# Design review: a minibinder against an N-acetyltransferase domain-containing protein

Target sequence: MIVRRATVADLEQLAVLFDEYRQFYGASSNLKLSHQFLQQRFENHESVIFIHVKDEVITGFILLYLGFSSVACTTYYILDDVYVTPVYRRQGSAKQLIDTAIHFARHNNALRISLQTQNNNYQSHQLYEQMGFIKDNEFQTYHCFLK

Starting binder, 94 residues: FGGMSQAELEALEARLERERAAIREQLRPLLERLHAVKVERARYIAADDDDDDNRRARDELSREIAELEPEIRPLLRPLLAVQTELWDVRQARQ

A model of the two together, with the target as the first chain:
Amino acid sequence: MIVRRATVADLEQLAVLFDEYRQFYGASSNLKLSHQFLQQRFENHESVIFIHVKDEVITGFILLYLGFSSVACTTYYILDDVYVTPVYRRQGSAKQLIDTAIHFARHNNALRISLQTQNNNYQSHQLYEQMGFIKDNEFQTYHCFLK
Amino acid sequence: FGGMSQAELEALEARLERERAAIREQLRPLLERLHAVKVERARYIAADDDDDDNRRARDELSREIAELEPEIRPLLRPLLAVQTELWDVRQARQ
Repeated sequence: MIVRRATVADLEQLAVLFDEYRQFYGASSNLKLSHQFLQQRFENHESVIFIHVKDEVITGFILLYLGFSSVACTTYYILDDVYVTPVYRRQGSAKQLIDTAIHFARHNNALRISLQTQNNNYQSHQLYEQMGFIKDNEFQTYHCFLK
Repeated sequence: FGGMSQAELEALEARLERERAAIREQLRPLLERLHAVKVERARYIAADDDDDDNRRARDELSREIAELEPEIRPLLRPLLAVQTELWDVRQARQ
């Protein structure tokens, strides 16, 4: 019943949950890939991950990357992923994870936290708006797929 | 951090704050220059004059952007590492 920063010691449990997250978004299960991805994030200091823990079980996570804005001439955090295992949903775990991420970002004087979410994920939209996120209507995303 | 006194944690926090500030000061002029170059390039892109002089100016500015980004990126990983360690130290002091 606590949110704390994940470390490499959490990798084995976290990889399982990350693999579940990837499957929720349509990827095939690949625990080795999930494990290697997270291991590299820890080893290379490329992300900050907070985890929700109940009775020594990781029940959810939030992953942040550090980005920069040339317009504001400063850095900000990118909320790339938030996931709570289905068994522990509706217990405020996602809100606690996001609140911790905001607190972390504020303590580091970040410009903002930014995220993208699916247009039809109305429940997440409501949560983010309640927590102070504002929908961006100024920019569009374009992709050039290279393989 | 287990085993560190409150005085040792305080000293560590102060050192990490100085390291964060130092990295931010390295980053600031690079981000400011990147902003200025991108603003100038956007003016050429928006102009109706798509002649050889315009294209040459855009190419020069694009090269400067490409040169600045490799200077910025190596600073981001140590910055995040310091930000993360500062968070941990502050949690341990509470």

The site on this N-acetyltransferase domain-containing protein ran from L66, F68 and the S70–V71 loop, past Y77 and the H45–V48 segment, to R5, F50 and the helix bearing T100, H103, F104, H107 and N108. The binder lay against it with two helices. All structures here were modeled, so every effect on binding is a prediction rather than a measurement.

## 1. L76->V and R90->Q

In binder helix 2, L76 rested on target L66 and F68, and R90 hydrogen-bonded to the target's H107 backbone. Applied to the starting design, L76->V with R90->Q was predicted to disfavor binding. The variant could not be placed reliably on the target, so no contacts explained the loss.

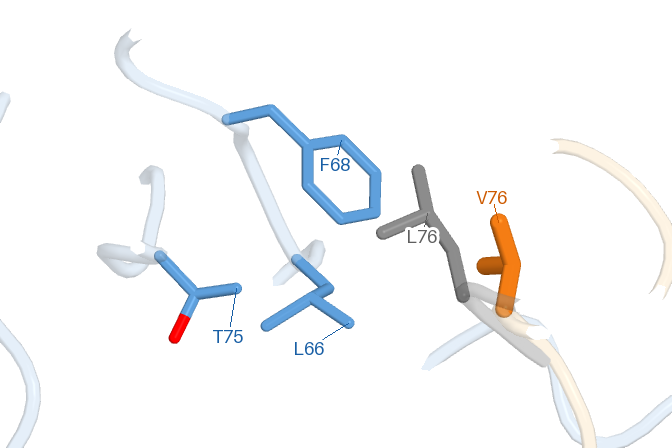
L76->V beside target L66, F68 and T75, with the old side chain gray, the new one orange and target residues blue. In every panel, a dashed line is a polar contact in that particular model; the text counts only contacts that most of the models share.

## 2. L76->V and A81->L

L76->V was next paired with A81->L, at a helix 2 position with no consistent target contact. Modeled binding dropped. L81 reached target H45 and binder L27 met target F68, but V76 and binder L80 both lost target L66. Both variants containing V76 had fared worse, suggesting that valine was too short here, though it was never tested alone.

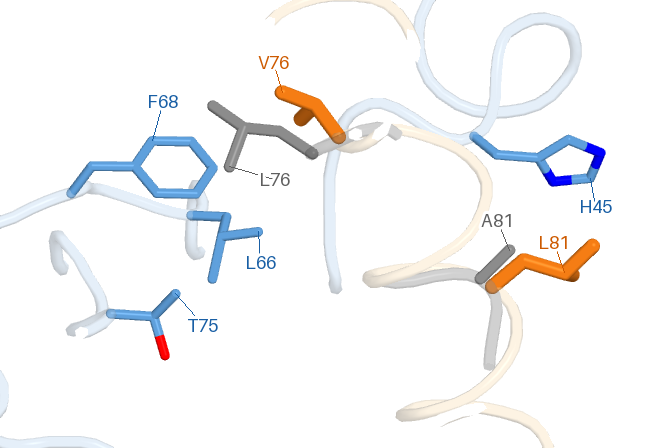
L76->V and A81->L with target H45, L66, F68 and T75.

## 3. L86->N and W87->F

Late in helix 2, L86 only grazed target N108, while W87 nestled among target F50, T100, H103 and F104. The variant with L86->N and W87->F was expected to bind more weakly than the start, which remained the working design. No dependable pose emerged. Phenylalanine may have filled the aromatic site less fully, but either change could have been responsible.

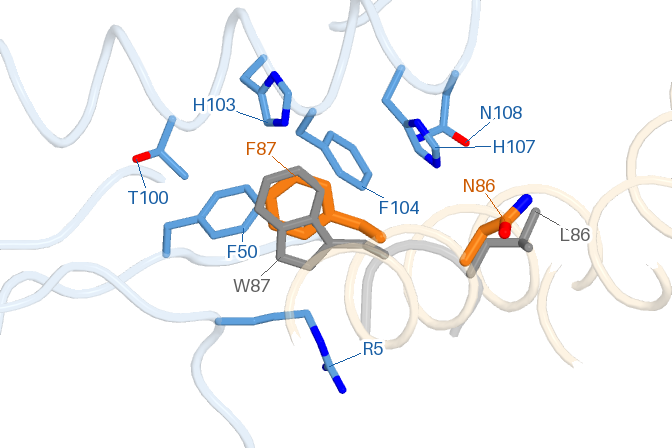
W87->F and L86->N with target F50, T100, H103, F104, H107 and N108.

## 4. L27->P and L79->A

L27 in helix 1 brushed target T75, and L79 in helix 2 lay against target L66. Compared with the working design, the variant with L27->P and L79->A had far worse predicted binding. Its placement was uncertain. Proline lacks the backbone NH that a helix uses for hydrogen bonding and may have distorted helix 1, while alanine offered less surface to cover L66.

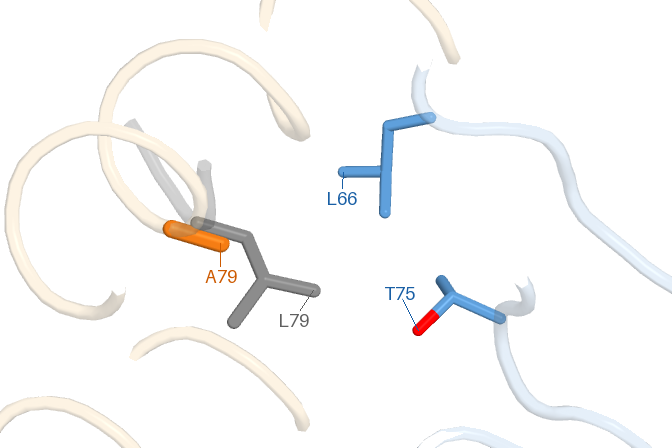
L79->A with target L66 and T75.

## 5. L80->N and Q83->N

Midway along helix 2, L80 touched target E46, S47, V48 and L66, while Q83 hydrogen-bonded to target Y77 and leaned on N108. Together, L80->N and Q83->N favored binding in the model, and both entered the working design.

N80 kept the L66 contact and hydrogen-bonded to Y77 and the backbone of target H45 and S47. N83 retained its predecessor's contacts and added a backbone hydrogen bond to N108. The gain probably came from short amides satisfying polar groups on the target, including some that leucine could only cover.

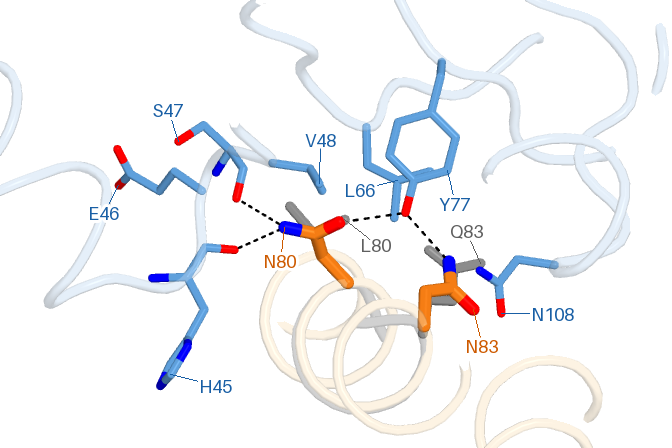
L80->N and Q83->N with target H45, S47, L66, Y77 and N108.

## 6. R20->Q and T84->I

R20 in helix 1 hydrogen-bonded to target N108 and the H107 backbone, and T84 in helix 2 touched target R5, V48 and F104. With R20->Q and T84->I, computed binding rose, and both were carried forward. Q20 kept only the N108 bond, and I84 had the same neighbors as threonine. A larger nonpolar side chain plausibly suited V48 and F104 better, although the two changes were not separated.

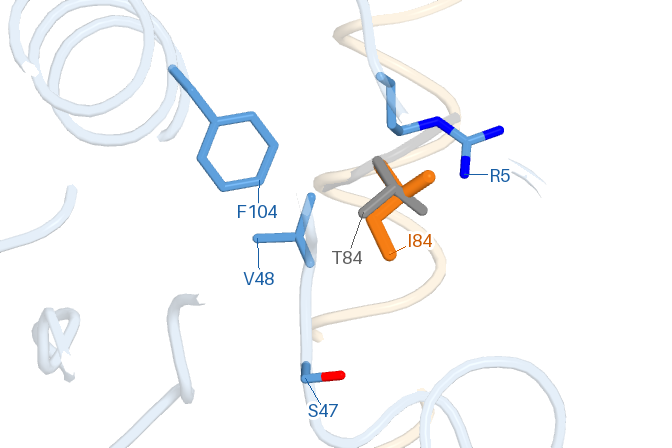
T84->I with target R5, S47, V48 and F104.

## 7. R77->H and N83->E

In helix 2, R77 formed a salt bridge with target E46, while N83 bonded to target Y77 and N108 and touched F104. The variant with R77->H and N83->E was expected to bind far more weakly than the working design.

H77 still touched E46 but lost the salt bridge. E83 kept the hydrogen bonds but left F104, and binder K38 lost its bond to target S70. Giving up a charge pair while placing a carboxylate within the interface may explain the large penalty.

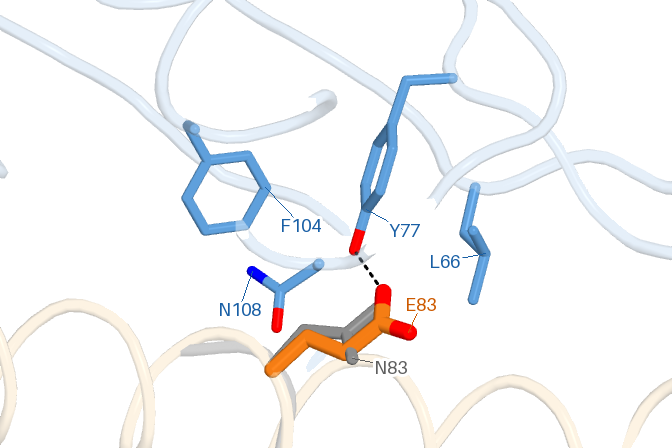
N83->E with target L66, Y77, F104 and N108.

## 8. L76->M and L86->I

Binder L76 covered target L66 and F68, and L86 scarcely reached target N108. Predicted binding with L76->M and L86->I was judged about equivalent, and the working design stood. M76 kept both contacts and extended to target G67 and T75, while I86 remained peripheral. Unlike valine, methionine seemed long enough to span this patch, though its extra reach brought no evident benefit.

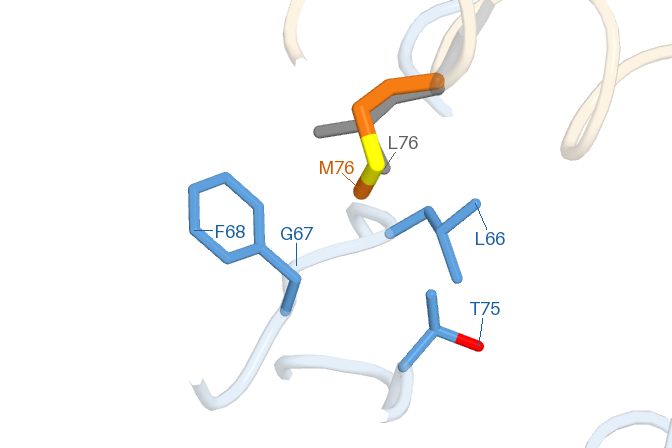
L76->M with target L66, G67, F68 and T75.

## 9. N80->D and A81->I

Binder N80 bonded to target Y77 and the H45 and S47 backbone, and A81 by now touched target H45. Applied to the working design, N80->D with A81->I strongly disfavored modeled binding. No reliable complex was obtained. Charged aspartate cannot donate hydrogen bonds as asparagine does and might have been repelled by target E46, but crowding by I81 was also possible.

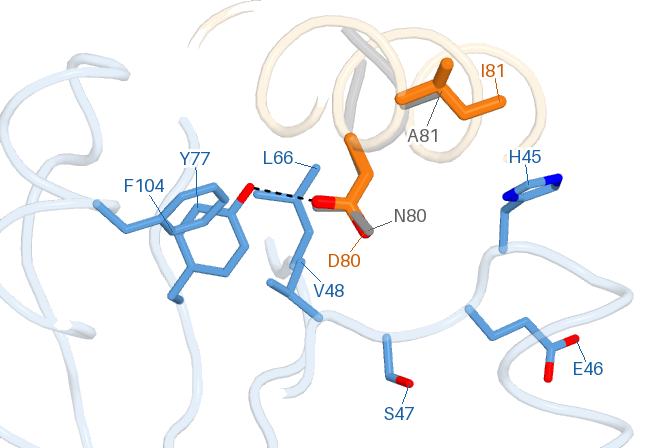
N80->D and A81->I with target H45, E46, S47, L66 and Y77.

## 10. P70->A and L86->K

In helix 2, P70 had no persistent target contact, and L86 only skimmed target N108. When P70->A and L86->K were tried, predicted binding rose, and both joined the working design.

K86 lay along target H107 and hydrogen-bonded to its backbone, while binder R90 lost that bond. Binder W87 also gained H107, and binder L34 gained target F68. Lysine's long, amine-tipped chain likely suited the end of the target helix. A70 made no steady contact but may have helped by stabilizing helix 2.

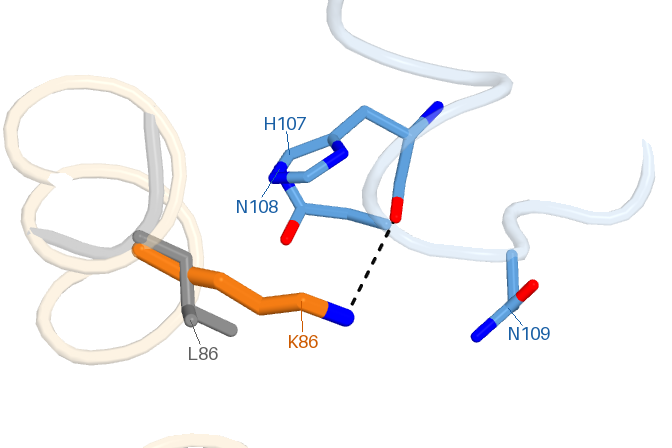
L86->K with target H107, N108 and N109.

## 11. E32->P and L79->V

E32 in helix 1 touched target C73, and L79 in helix 2 spanned target L66 and T75. The variant with E32->P and L79->V was expected to show far weaker binding. P32 kept C73, but V79 lost T75, and binder R77 no longer rested against target E46. As in variant 4, a helix 1 proline accompanied a smaller residue 79, so helix strain and poorer packing were both plausible causes.

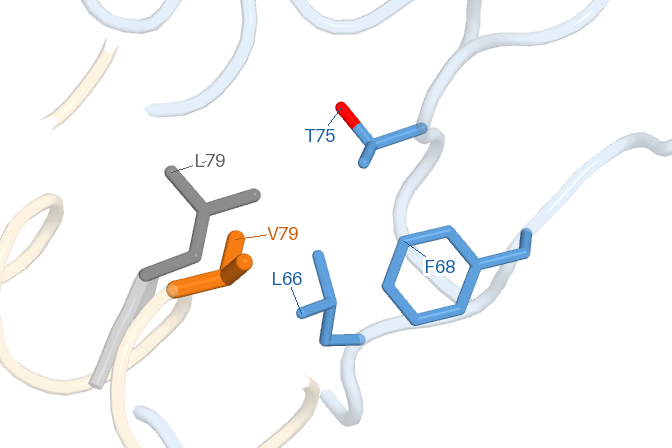
L79->V with target L66, F68 and T75.

## 12. R24->N and L34->V

In helix 1, R24 at this stage only brushed target N108 and N109, while L34 contacted target F68 and S70. Computed binding with R24->N and L34->V was judged about the same, and neither was kept. N24 had no regular contact, and V34 retained only S70. Binder E69 picked up F68, perhaps offsetting that loss.

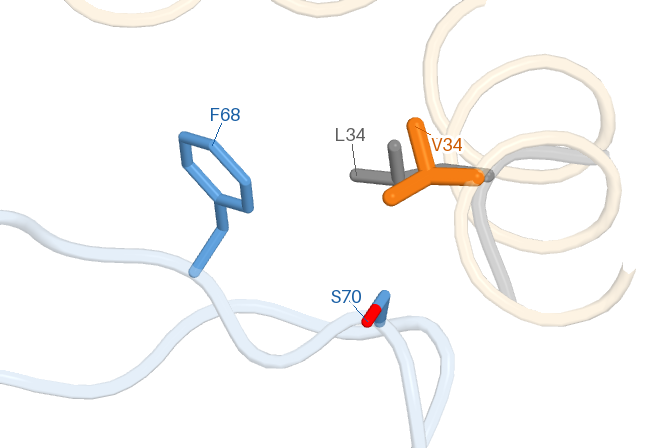
L34->V with target F68 and S70.

## 13. R77->K and N83->L

Binder R77 paired with target E46, and N83 hydrogen-bonded to target Y77 and N108. In the working design, R77->K with N83->L was predicted to disfavor binding.

K77 preserved the salt bridge. L83 kept the backbone bond to N108 but lost Y77. Nearby, binder Q20 lost its N108 bond, and binder K86 switched its bond from target H107 to N108. With the charge pair intact, disruption of this polar network was the likelier cause.

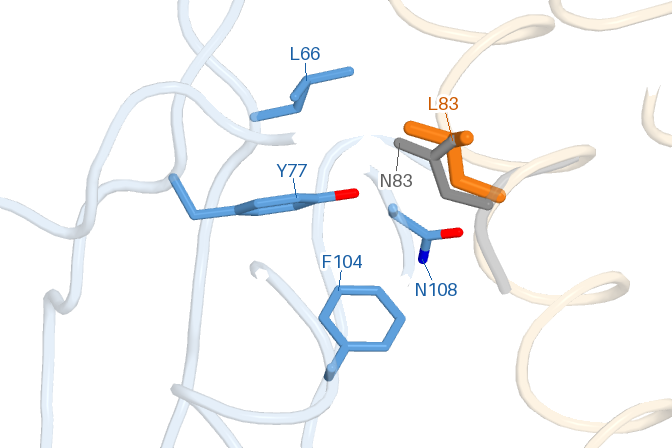
N83->L with target L66, Y77, F104 and N108.

## 14. R73->Y and K86->I

In helix 2, R73 lay against target F68, and K86 bonded to the target's H107 backbone. With R73->Y and K86->I, binding fell in the model. Y73 kept F68, but I86 merely grazed target N108. Binder W87 lost H107, although binder R90 recovered the backbone bond. This reversed much of the contact pattern of variant 10, supporting a role for lysine without isolating it.

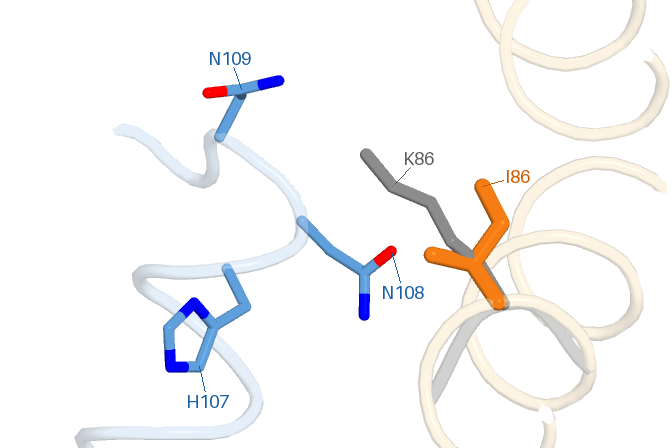
K86->I with target H107, N108 and N109.

## 15. L31->F and R90->L

L31 in helix 1 sat on target F68, C73 and T74, and binder R90 touched target H107. The variant with L31->F and R90->L was expected to bind on par with the working design, which was retained. F31 added target T75, while binder L79 lost T75 and binder E32 lost C73, suggesting an even trade. L90 still touched H107, where arginine had perhaps become dispensable once K86 supplied the hydrogen bond.

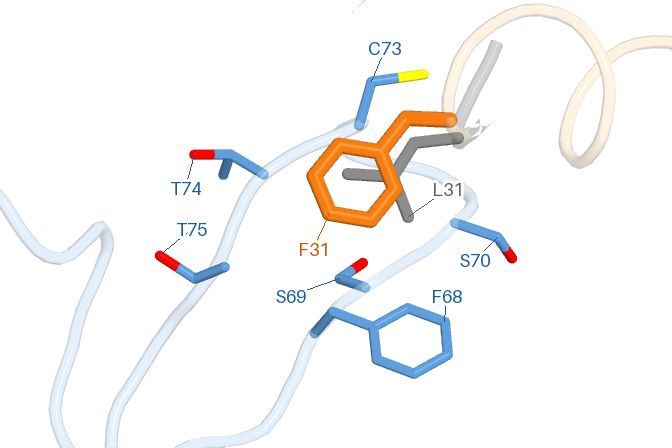
L31->F with target F68, C73, T74 and T75.

## 16. I72->F and W87->A

In helix 2, I72 contacted target F68, and W87 lay among target F50, T100, H103, F104 and H107. Against the working design, predicted binding with I72->F and W87->A was judged far worse. F72 still met F68, but A87 reached only F104. Loss of the broad indole surface was the most likely cause, though F72 may have contributed.

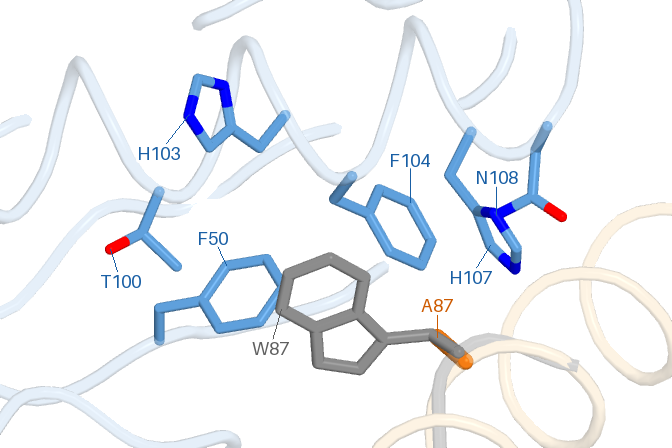
W87->A with target F50, T100, H103, F104 and H107.

## The resulting design

Variant 10 was the best overall, with far better predicted binding than the start. It carried R20->Q, P70->A, L80->N, Q83->N, T84->I and L86->K, and its interface was modeled with confidence.

Final sequence: FGGMSQAELEALEARLEREQAAIREQLRPLLERLHAVKVERARYIAADDDDDDNRRARDELSREIAELEAEIRPLLRPLNAVNIEKWDVRQARQ

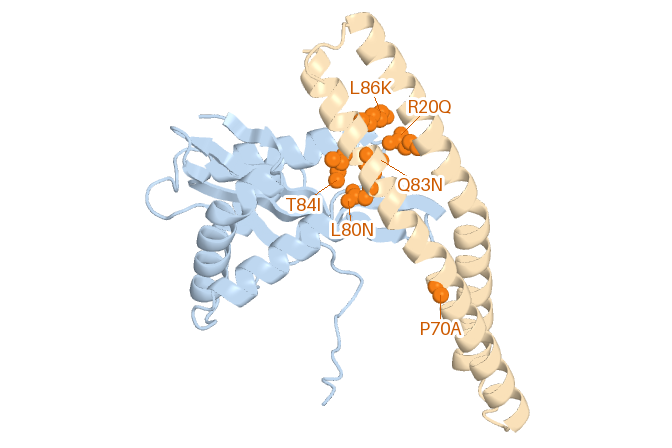
The whole final complex, with the target pale blue, the binder pale orange and side chains that differ from the start as orange spheres.

## What the predictions favored

Helix 2 carried most of the interface, and since changes came in pairs, its preferences at single positions remained inferences. The predictions favored tryptophan at binder position 87 against target F50, H103 and F104, isoleucine at 84 beside target V48, and lysine at 86 reaching the target's H107 backbone. In the center they favored short, neutral amides at 80 and 83, bonding to target Y77, N108 and the H45 and S47 backbone, with a positive charge at 77 facing target E46.

Over target L66 and F68, they favored nonpolar side chains with leucine's reach at binder positions 76 and 79. Helix 1 tolerated more, including phenylalanine at 31 and valine at 34. The predictions argued against shrinking binder residues 76, 79 or 87, placing acids at 80 or 83, making 83 nonpolar, or introducing proline into helix 1.